Minibinder variants against NADH-quinone oxidoreductase subunit E

A glycine, the one amino acid without a side chain, lies in the middle of a mostly helical site on the target, NADH-quinone oxidoreductase subunit E. The binder is a helical miniprotein of 87 residues. All structures and outcomes here are predicted by computation, and none has been checked in the laboratory.

Target sequence: MTDTSSMQATVQDIIDTLKHKPGALLPILHGIQDALGYVPAETVPAIAKGLNLSRAEVHGVISFYHYFRDTPPGQHTIHLCRAESCQAMGGKALEAHVQAKLGIDYHETTADGQFSLEPVYCLGNCACSPAIQIDEDVFGRVSADSFDAIIEELA

Starting binder sequence: SPGEWKKLLDKRQEELKKFVRENSGSEEALEEIDAFFNFMKKHAGEFSPSSIKRFAEDFLDDLKELVPELPESLVKDVEKAVEKVIQ

Predicted starting complex, target first:
Amino acid sequence: MTDTSSMQATVQDIIDTLKHKPGALLPILHGIQDALGYVPAETVPAIAKGLNLSRAEVHGVISFYHYFRDTPPGQHTIHLCRAESCQAMGGKALEAHVQAKLGIDYHETTADGQFSLEPVYCLGNCACSPAIQIDEDVFGRVSADSFDAIIEELA
Amino acid sequence: SPGEWKKLLDKRQEELKKFVRENSGSEEALEEIDAFFNFMKKHAGEFSPSSIKRFAEDFLDDLKELVPELPESLVKDVEKAVEKVIQ
């Protein structure tokens, strides 16, 4: 992320590969985020130029789609399940606890850069509600206490 | 309300465009102004306050690059209009 020349070359290659497709903006943004972890603001002029769009149009799409990140993700990403089954099983109370414990809302990252918080609507773990996913690991029947223990271990 | 901040956005959009036409003539800047304000008027009710602020900051940074002579008073007027959208 600190090598601007390599970042720009990677981004330009993604643009050049995809720019001729109809509706190329979203595929390009996905490609950039897959490669870099986020969509750096400094890449927006190249994207806009490659697609003959205004920079404001590109920024608007990035801001509108919560999937895209404009800052680097935290070292760990916590996905809180908001499926109706999890909400019914105390997921709302867990959500409030997690937001208070981390000091952030959805689509934010803790000040120390350790944790990002994102919503998810299906983890496939309905029998073990409420569930969270941290990075690649899914945890079921999560309580305030077990959540605290998990993030304490990861810190 | 949406009607109130949309009218304010219309006013700020035209003020910026007037300044750009009279002082720069940059067609790119005029396009950026229209794109920003049209997107805001159409979609801002769907954004979080932090997303709206980031979008506005990015727009103003781009506009200052394109129109270095942009008065700070116009920048502040746009920022105030954005605050009305957030409220």
């Amino acid at each position: 992320m600190t090598d601007t020349s390599s970042m720009q070359a990677t981004v330009q290659d993604i643009i050049d590969t995809l720019k001729h497709k109809p509706g190329a903006l979203l595929p390009i943004l996905h490609g950039i985020q897959d490669a870099l972890g986020y969509v750096p603001a400094e890449t927006v002029p190249a994207i806009a130029k490659g697609l003959n769009l205004s920079r404001a149009e590109v920024h608007g799409v990035i801001s509108f789609y919560h999937y895209f990140r404009d800052t680097p993700p935290g070292q760990h990403t916590i996905h809180l399940c908001r499926a109706e089954s999890c909400q019914a099983m105390g997921g709302k109370a867990l959500e409030a606890h997690v937001q208070a414990k981390l000091g952030i809302d959805y689509h934010e990252t803790t000040a120390d850069g350790q944790f990002s918080l994102e919503p998810v609507y299906c983890l496939g773990n309905c029998a073990c509600s409420p569930a969270i996913q941290i990075d690649e690991d899914v945890f079921g029947r999560v309580s305030a206490d077990s959540f605290d223990a998990i993030i304490e271990e990861l810190a | 309300s949406p009607g109130e901040w949309k009218k304010l956005l219309d006013k700020r959009q035209e003020e910026l465009k007037k300044f750009v036409r009279e002082n720069s003539g940059s067609e790119e800047a005029l396009e950026e102004i229209d794109a920003f304000f049209n997107f805001m008027k159409k979609h801002a009710g769907e954004f979080s306050p932090s997303s709206i602020k980031r979008f506005a900051e990015d727009f103003l940074d781009d506009l200052k690059e394109l129109v270095p002579e942009l008065p700070e008073s116009l920048v502040k007027d746009v920022e105030k209009a954005v605050e009305k959208v957030i409220q």

At the start, binder F39 and F55 meet over that glycine, G60, while binder E32, D58, D62 and E65 face the target stretch from S54 to H59. Each trial mutates the template, meaning the best binder so far, and is compared with it.

1. Q: What do F55L in helix 3 and V82F in helix 4 do to the starting binder?
A: Together they are predicted to destabilize the complex. Binder F55 lies across target A56, H59 and G60, whereas V82 has no lasting contact with the target. The variant cannot be placed reliably, so its contacts are unknown. Leucine may cover the patch less well than a ring, though added bulk at position 82 could also disturb the fold.

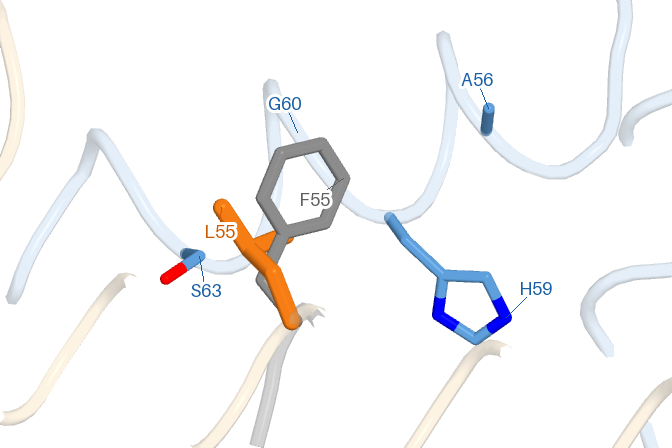
F55L near target A56, H59, G60 and S63, with the old side chain gray, the new one orange and target residues blue. In every panel, a dashed line is a polar contact in that particular model; the description keeps to bonds found in a majority of the models.

2. Q: What happens with S51L and F55K, both in helix 3?
A: The pair is predicted to be harmful. Binder S51 only grazes target S63 and H66, and the variant has no dependable binding position. Lysine probably suits the A56 and G60 surface poorly, since it brings a charge where a nonpolar ring sat. The share of S51L is unknown.

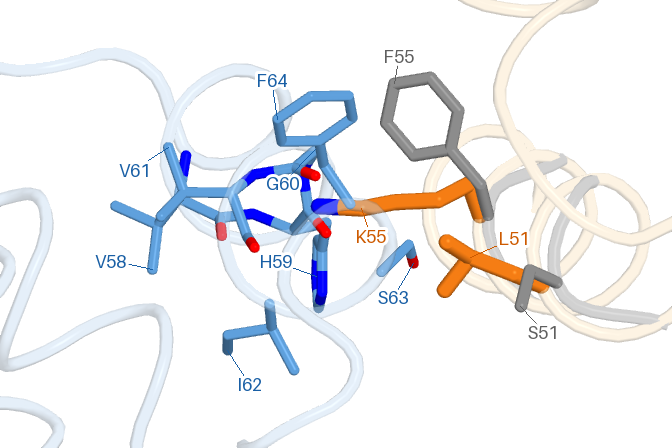
F55K and S51L laid onto the template's pose, near target H59, G60, S63 and F64.

3. Q: How does the binder fare with E32K and F36I in helix 2?
A: This combination is predicted to be deleterious. Binder E32 rests against target S54 and R55 and hydrogen-bonds to the backbone of R55 and A56, while F36 just brushes A56. The variant's placement is uncertain. Lysine cannot accept hydrogen bonds from backbone amides and may be repelled by target R55, although F36I could contribute too.

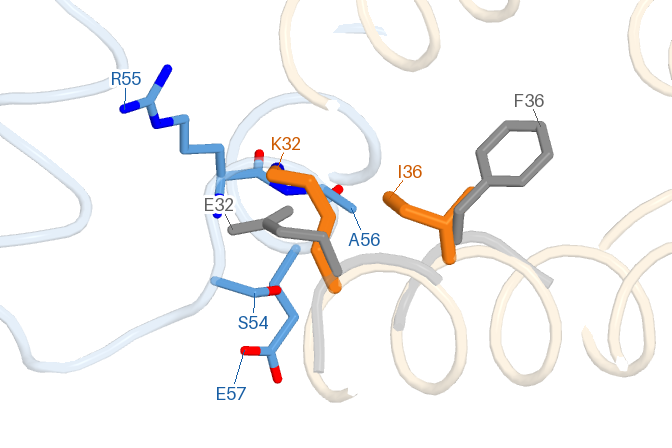
E32K and F36I overlaid on the template's pose, beside target S54 through E57.

4. Q: What follows from F19Y in helix 1, A35V in helix 2 and F47M in the loop after helix 2?
A: They are predicted to stabilize the complex greatly, and the variant becomes the template. Binder V35 touches target A56 as well as E57, which alanine already met, and binder E31 gains contact with target S54. M47 keeps phenylalanine's partners, target S63 and F64, and its flexible chain may fit them better. Position 19 has no steady target contact either way. This trial alone cannot divide the credit.

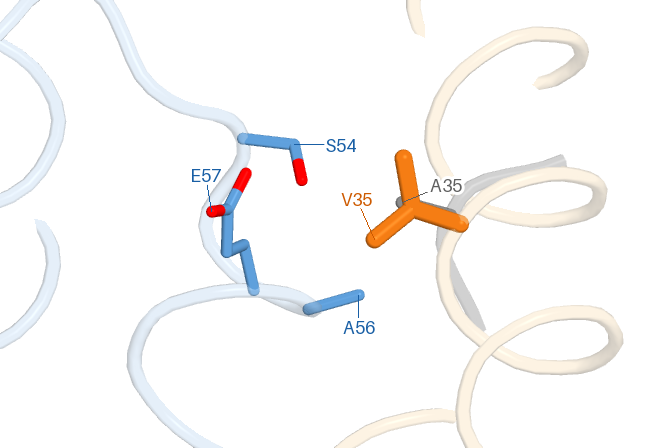
A35V beside target S54, A56 and E57.

5. Q: What if V35A puts alanine back in helix 2?
A: The reversal is predicted to be beneficial and is carried forward. Where valine pressed on target A56 and E57, alanine only skims them and S54, and binder E31 loses its contact with S54. A small side chain may let the neighbouring residues settle more comfortably. The previous gain therefore appears to come from F19Y, F47M or both.

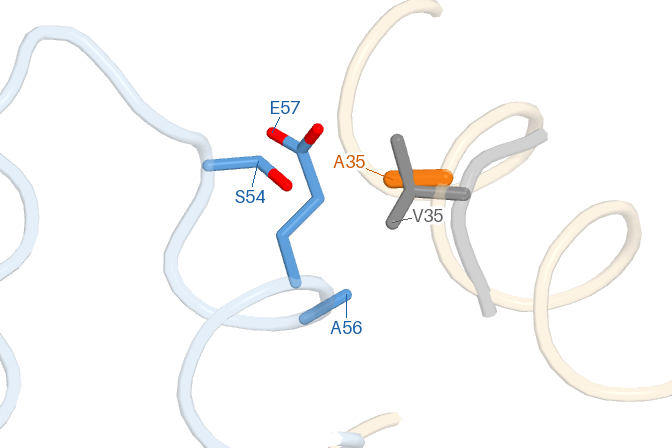
V35A facing target S54, A56 and E57.

6. Q: What is the effect of E32Y and F39T in helix 2, with M47N in the loop?
A: The set is predicted to be very harmful. In the template, binder F39 covers target G60, V61 and F64, M47 adjoins S63 and F64, and E32 bonds to the target backbone. No trustworthy arrangement emerges for the variant. Smaller polar residues at 39 and 47 plausibly give up nonpolar packing, while tyrosine removes the carboxylate at 32.

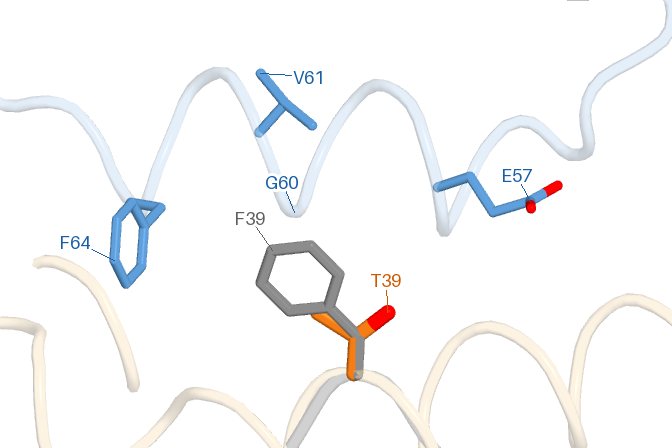
F39T superimposed on the template's pose, with target E57, G60, V61 and F64.

7. Q: What does F55I do by itself in helix 3?
A: It is predicted to destabilize the complex severely. Without the ring over target A56, H59 and G60, the binder has no well-defined position. Isoleucine is also hydrophobic, so shape and size probably matter: glycine leaves a shallow, open surface that a flat ring can cover better than a short branched chain.

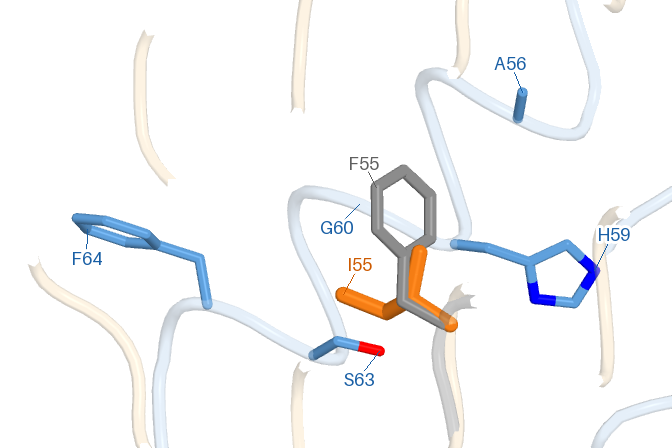
F55I set onto the template's pose, near target A56, H59 and G60.

8. Q: And what about F55L alone?
A: Leucine is predicted to be strongly deleterious. Again, phenylalanine's contacts with target A56, H59 and G60 give way to an uncertain placement. Moving the branch point farther from the backbone is no remedy, which supports a need for the ring and suggests that F55L could account for trial 1 without V82F.

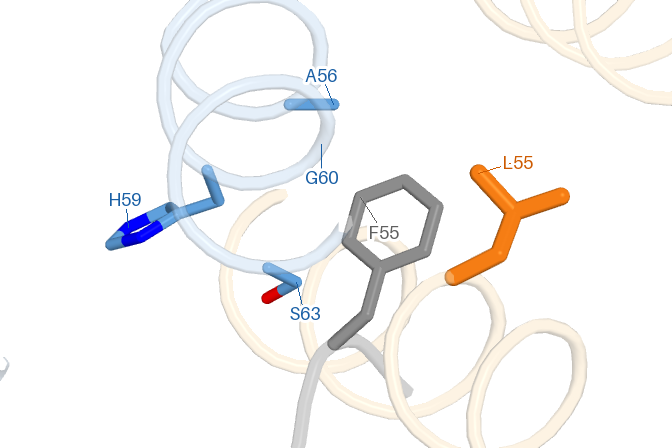
F55L laid onto the template's pose, with target A56, H59, G60 and S63.

9. Q: How do F39L and E46I in helix 2 combine with M47Y in the loop?
A: A large destabilization of the complex is predicted. Binder F39, E46 and M47 all gather around target F64, and the contacts of their replacements cannot be assigned with confidence. Leucine may leave target G60 and V61 poorly covered, or tyrosine may be too rigid for the loop, but the effects are not separated.

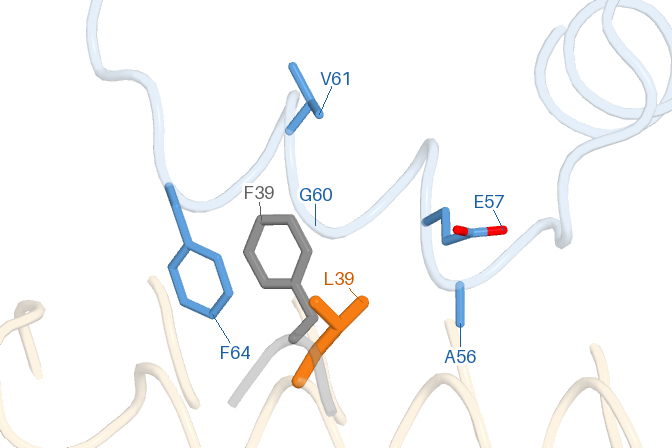
F39L near target G60, V61 and F64.

10. Q: What comes of E32D and A35L in helix 2?
A: Together they are predicted to be highly harmful. The variant lacks a reliable binding geometry. Aspartate keeps the charge of E32 but may be too short to reach the backbone of target R55 and A56. Leucine may crowd target S54, A56 and E57, which alanine skims, in keeping with the preference for alanine over valine.

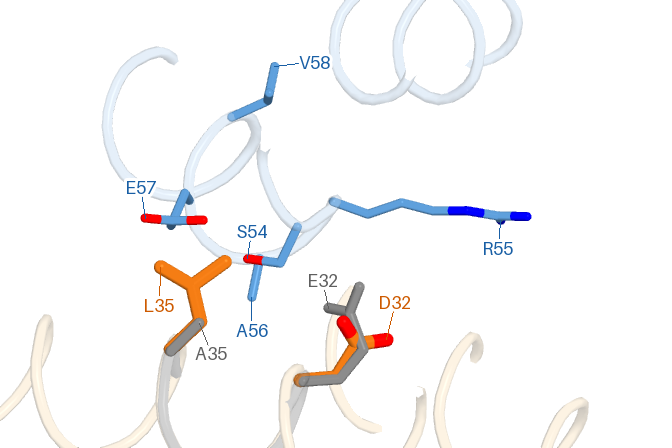
E32D and A35L overlaid on the template's pose, alongside target S54 through V58.

11. Q: How does the complex respond to E46L, late in helix 2?
A: The mutation is predicted to be neutral, and the template keeps E46. Leucine leans on target F64 as glutamate does. The contact probably uses the carbon portion of the side chain, with little role for the charge.

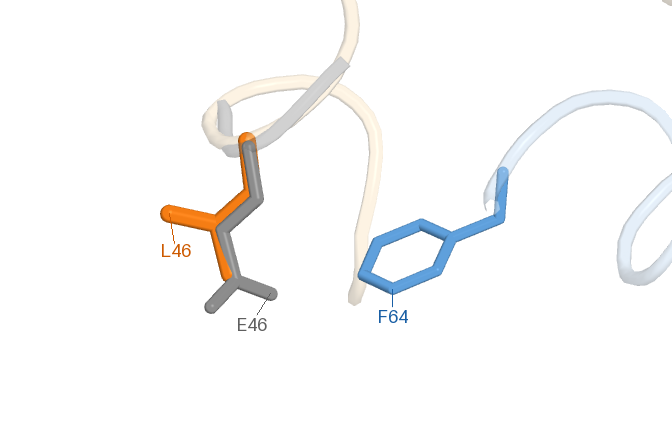
E46L next to target F64.

12. Q: What results from A35L and H43N in helix 2, plus F55L in helix 3?
A: These mutations are predicted to destabilize the complex greatly. Binder H43 normally sits against target F64, with A35 near A56 and F55 over G60, but the variant's position is unresolved. Since F55L alone causes a large predicted loss, little can be concluded about the other mutations.

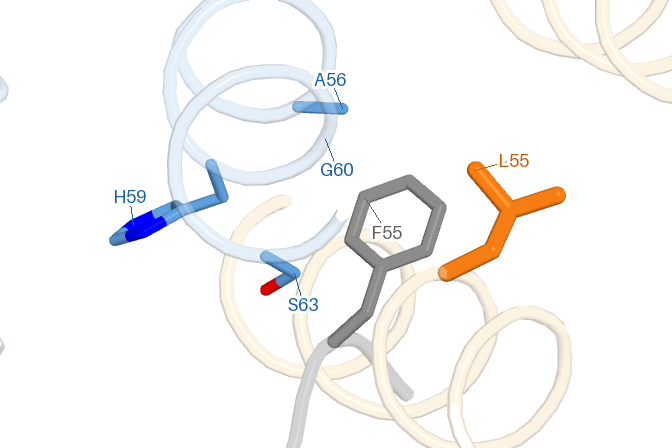
F55L superimposed on the template's pose, beside target A56, H59, G60 and S63.

13. Q: What happens when D58A and D62I replace two acidic residues in helix 3?
A: The pair is predicted to be helpful and enters the template. Binder A58 still touches target H59, without aspartate's hydrogen bond. I62 stays against target R55 but gives up the salt bridge, and binder E28 now forms one with that arginine. Nonpolar residues may spare the cost of stripping water from carboxylates while E28 supplies the charge pairing. Neither mutation is tested alone.

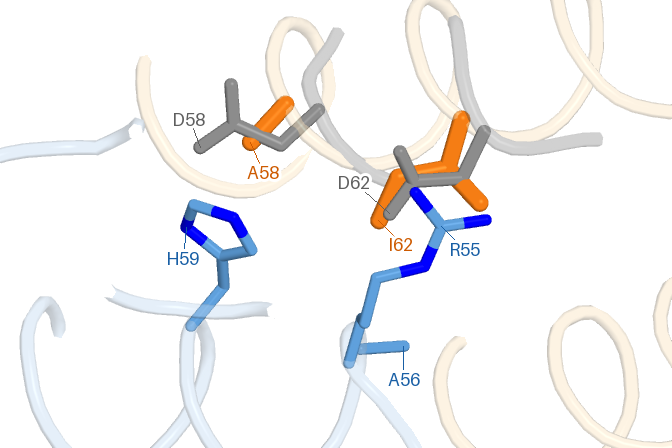
D62I and D58A with target R55, A56 and H59.

14. Q: What does L66I do in helix 3?
A: It is predicted to be harmless, but brings no gain and is not kept. Both isomers make only glancing contact with target R55, so their different branching probably matters little at this edge of the interface.

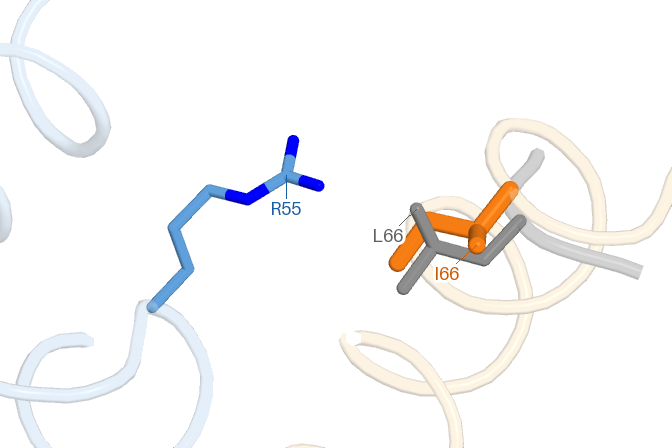
L66I near target R55.

15. Q: How does the binder fare with E32Q and H43I in helix 2 and R54H in helix 3?
A: The combination is predicted to be deleterious. Binder Q32 keeps the hydrogen bond to the backbone of target A56, but loses the one to R55 and the packing against S54 and R55. Binder H54 hardly reaches target D70, with which arginine formed a salt bridge, and binder F55 slips off A56. I43 still meets target F64. The lost polar contacts are a plausible cause, though no mutation is isolated.

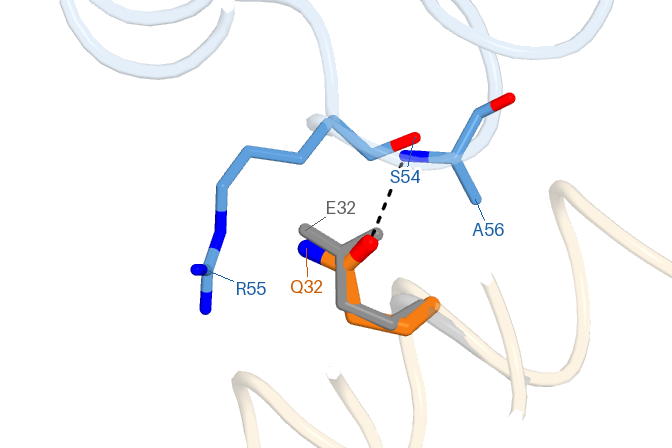
E32Q beside target S54, R55 and A56.

16. Q: What is the effect of S26N, in the loop before helix 2?
A: The change is predicted to be neutral, so S26 stays. Neither serine nor asparagine has a persistent contact with the target, and both are small polar residues that generally suit loops.

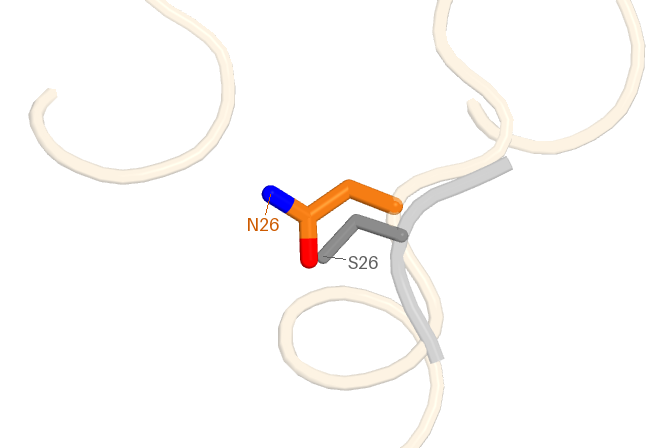
S26N, with no target residue close enough to be drawn.

17. Q: What if E46F places a ring late in helix 2?
A: The complex is predicted to be about as stable as before, and the template is unchanged. Phenylalanine lies against target F64, as glutamate and leucine do. Pairing the aromatic rings seems to add nothing at this tolerant position.

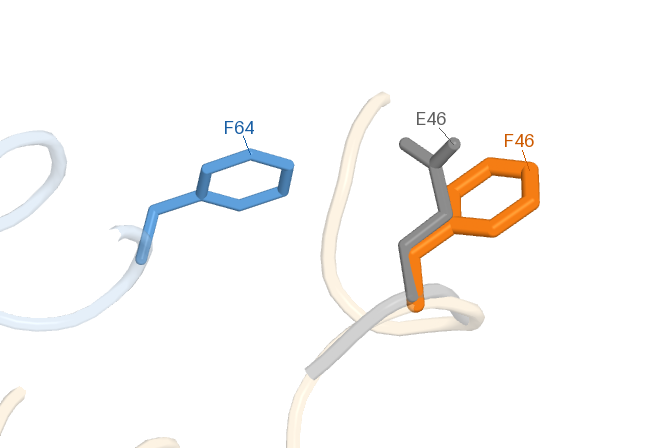
E46F alongside target F64.

18. Q: What comes of S48F, in the loop between helices 2 and 3?
A: It is predicted to be neutral and is not adopted. Serine only brushes target H66, whereas phenylalanine rests on H66 and H107, and binder F55 gains contact with target S63. These added contacts do not explain the unchanged outcome.

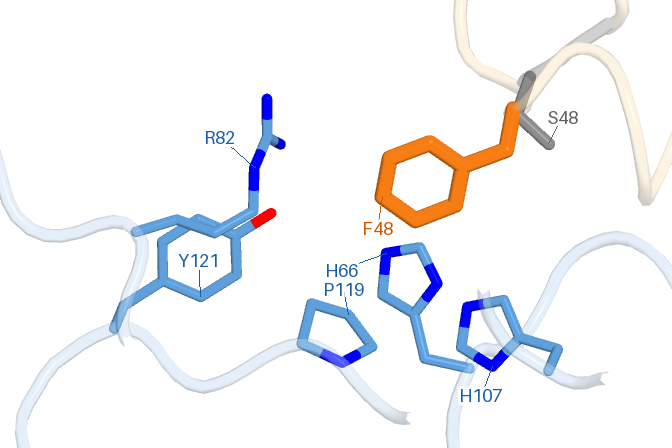
S48F with target H66, R82, H107, P119 and Y121.

The best design overall is the variant from trial 13. It differs from the start by F19Y, F47M, D58A and D62I, and is predicted to form a much more stable complex, with a confidently modelled interface.

Final binder sequence: SPGEWKKLLDKRQEELKKYVRENSGSEEALEEIDAFFNFMKKHAGEMSPSSIKRFAEAFLDILKELVPELPESLVKDVEKAVEKVIQ

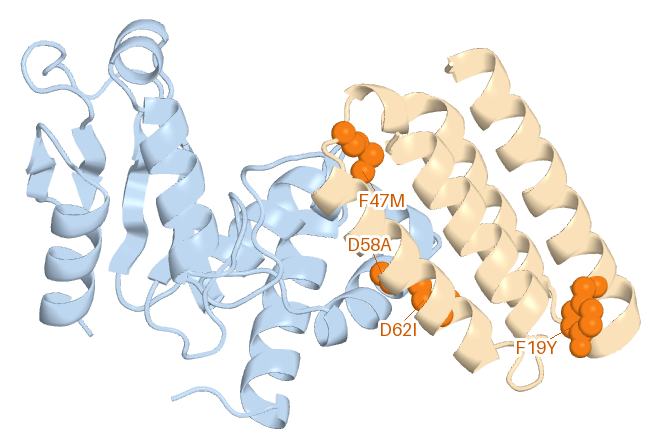
The whole final complex, with the target pale blue, the binder pale orange and side chains that differ from the start as orange spheres.

The predictions favor a binder that lays aromatic rings over target G60. The clearest case is binder F55, spanning target A56, H59 and G60, where leucine or isoleucine alone is predicted to be very harmful. Binder F39 extends the cover to target V61 and F64, although it is changed only alongside other residues. Binder H43, E46 and M47 surround F64. Methionine is the residue carried forward at 47, while glutamate, leucine and phenylalanine serve about equally at 46.

Around target R55, the favored arrangement has glutamate at binder position 32 bonding to the backbone, binder E28 and E65 pairing with the arginine's charge, and nonpolar A58 and I62 against target H59 and R55. Across the site, binder R54 pairs with target D70, and binder S51 hydrogen-bonds to the backbone of target S63.

The predictions argue against removing the ring at binder position 55 or enlarging the alanine at 35 and, on the weaker evidence of combined mutations, against replacing E32 or F39. Extra hydrophobic bulk at binder positions 46 and 48 brings no predicted benefit.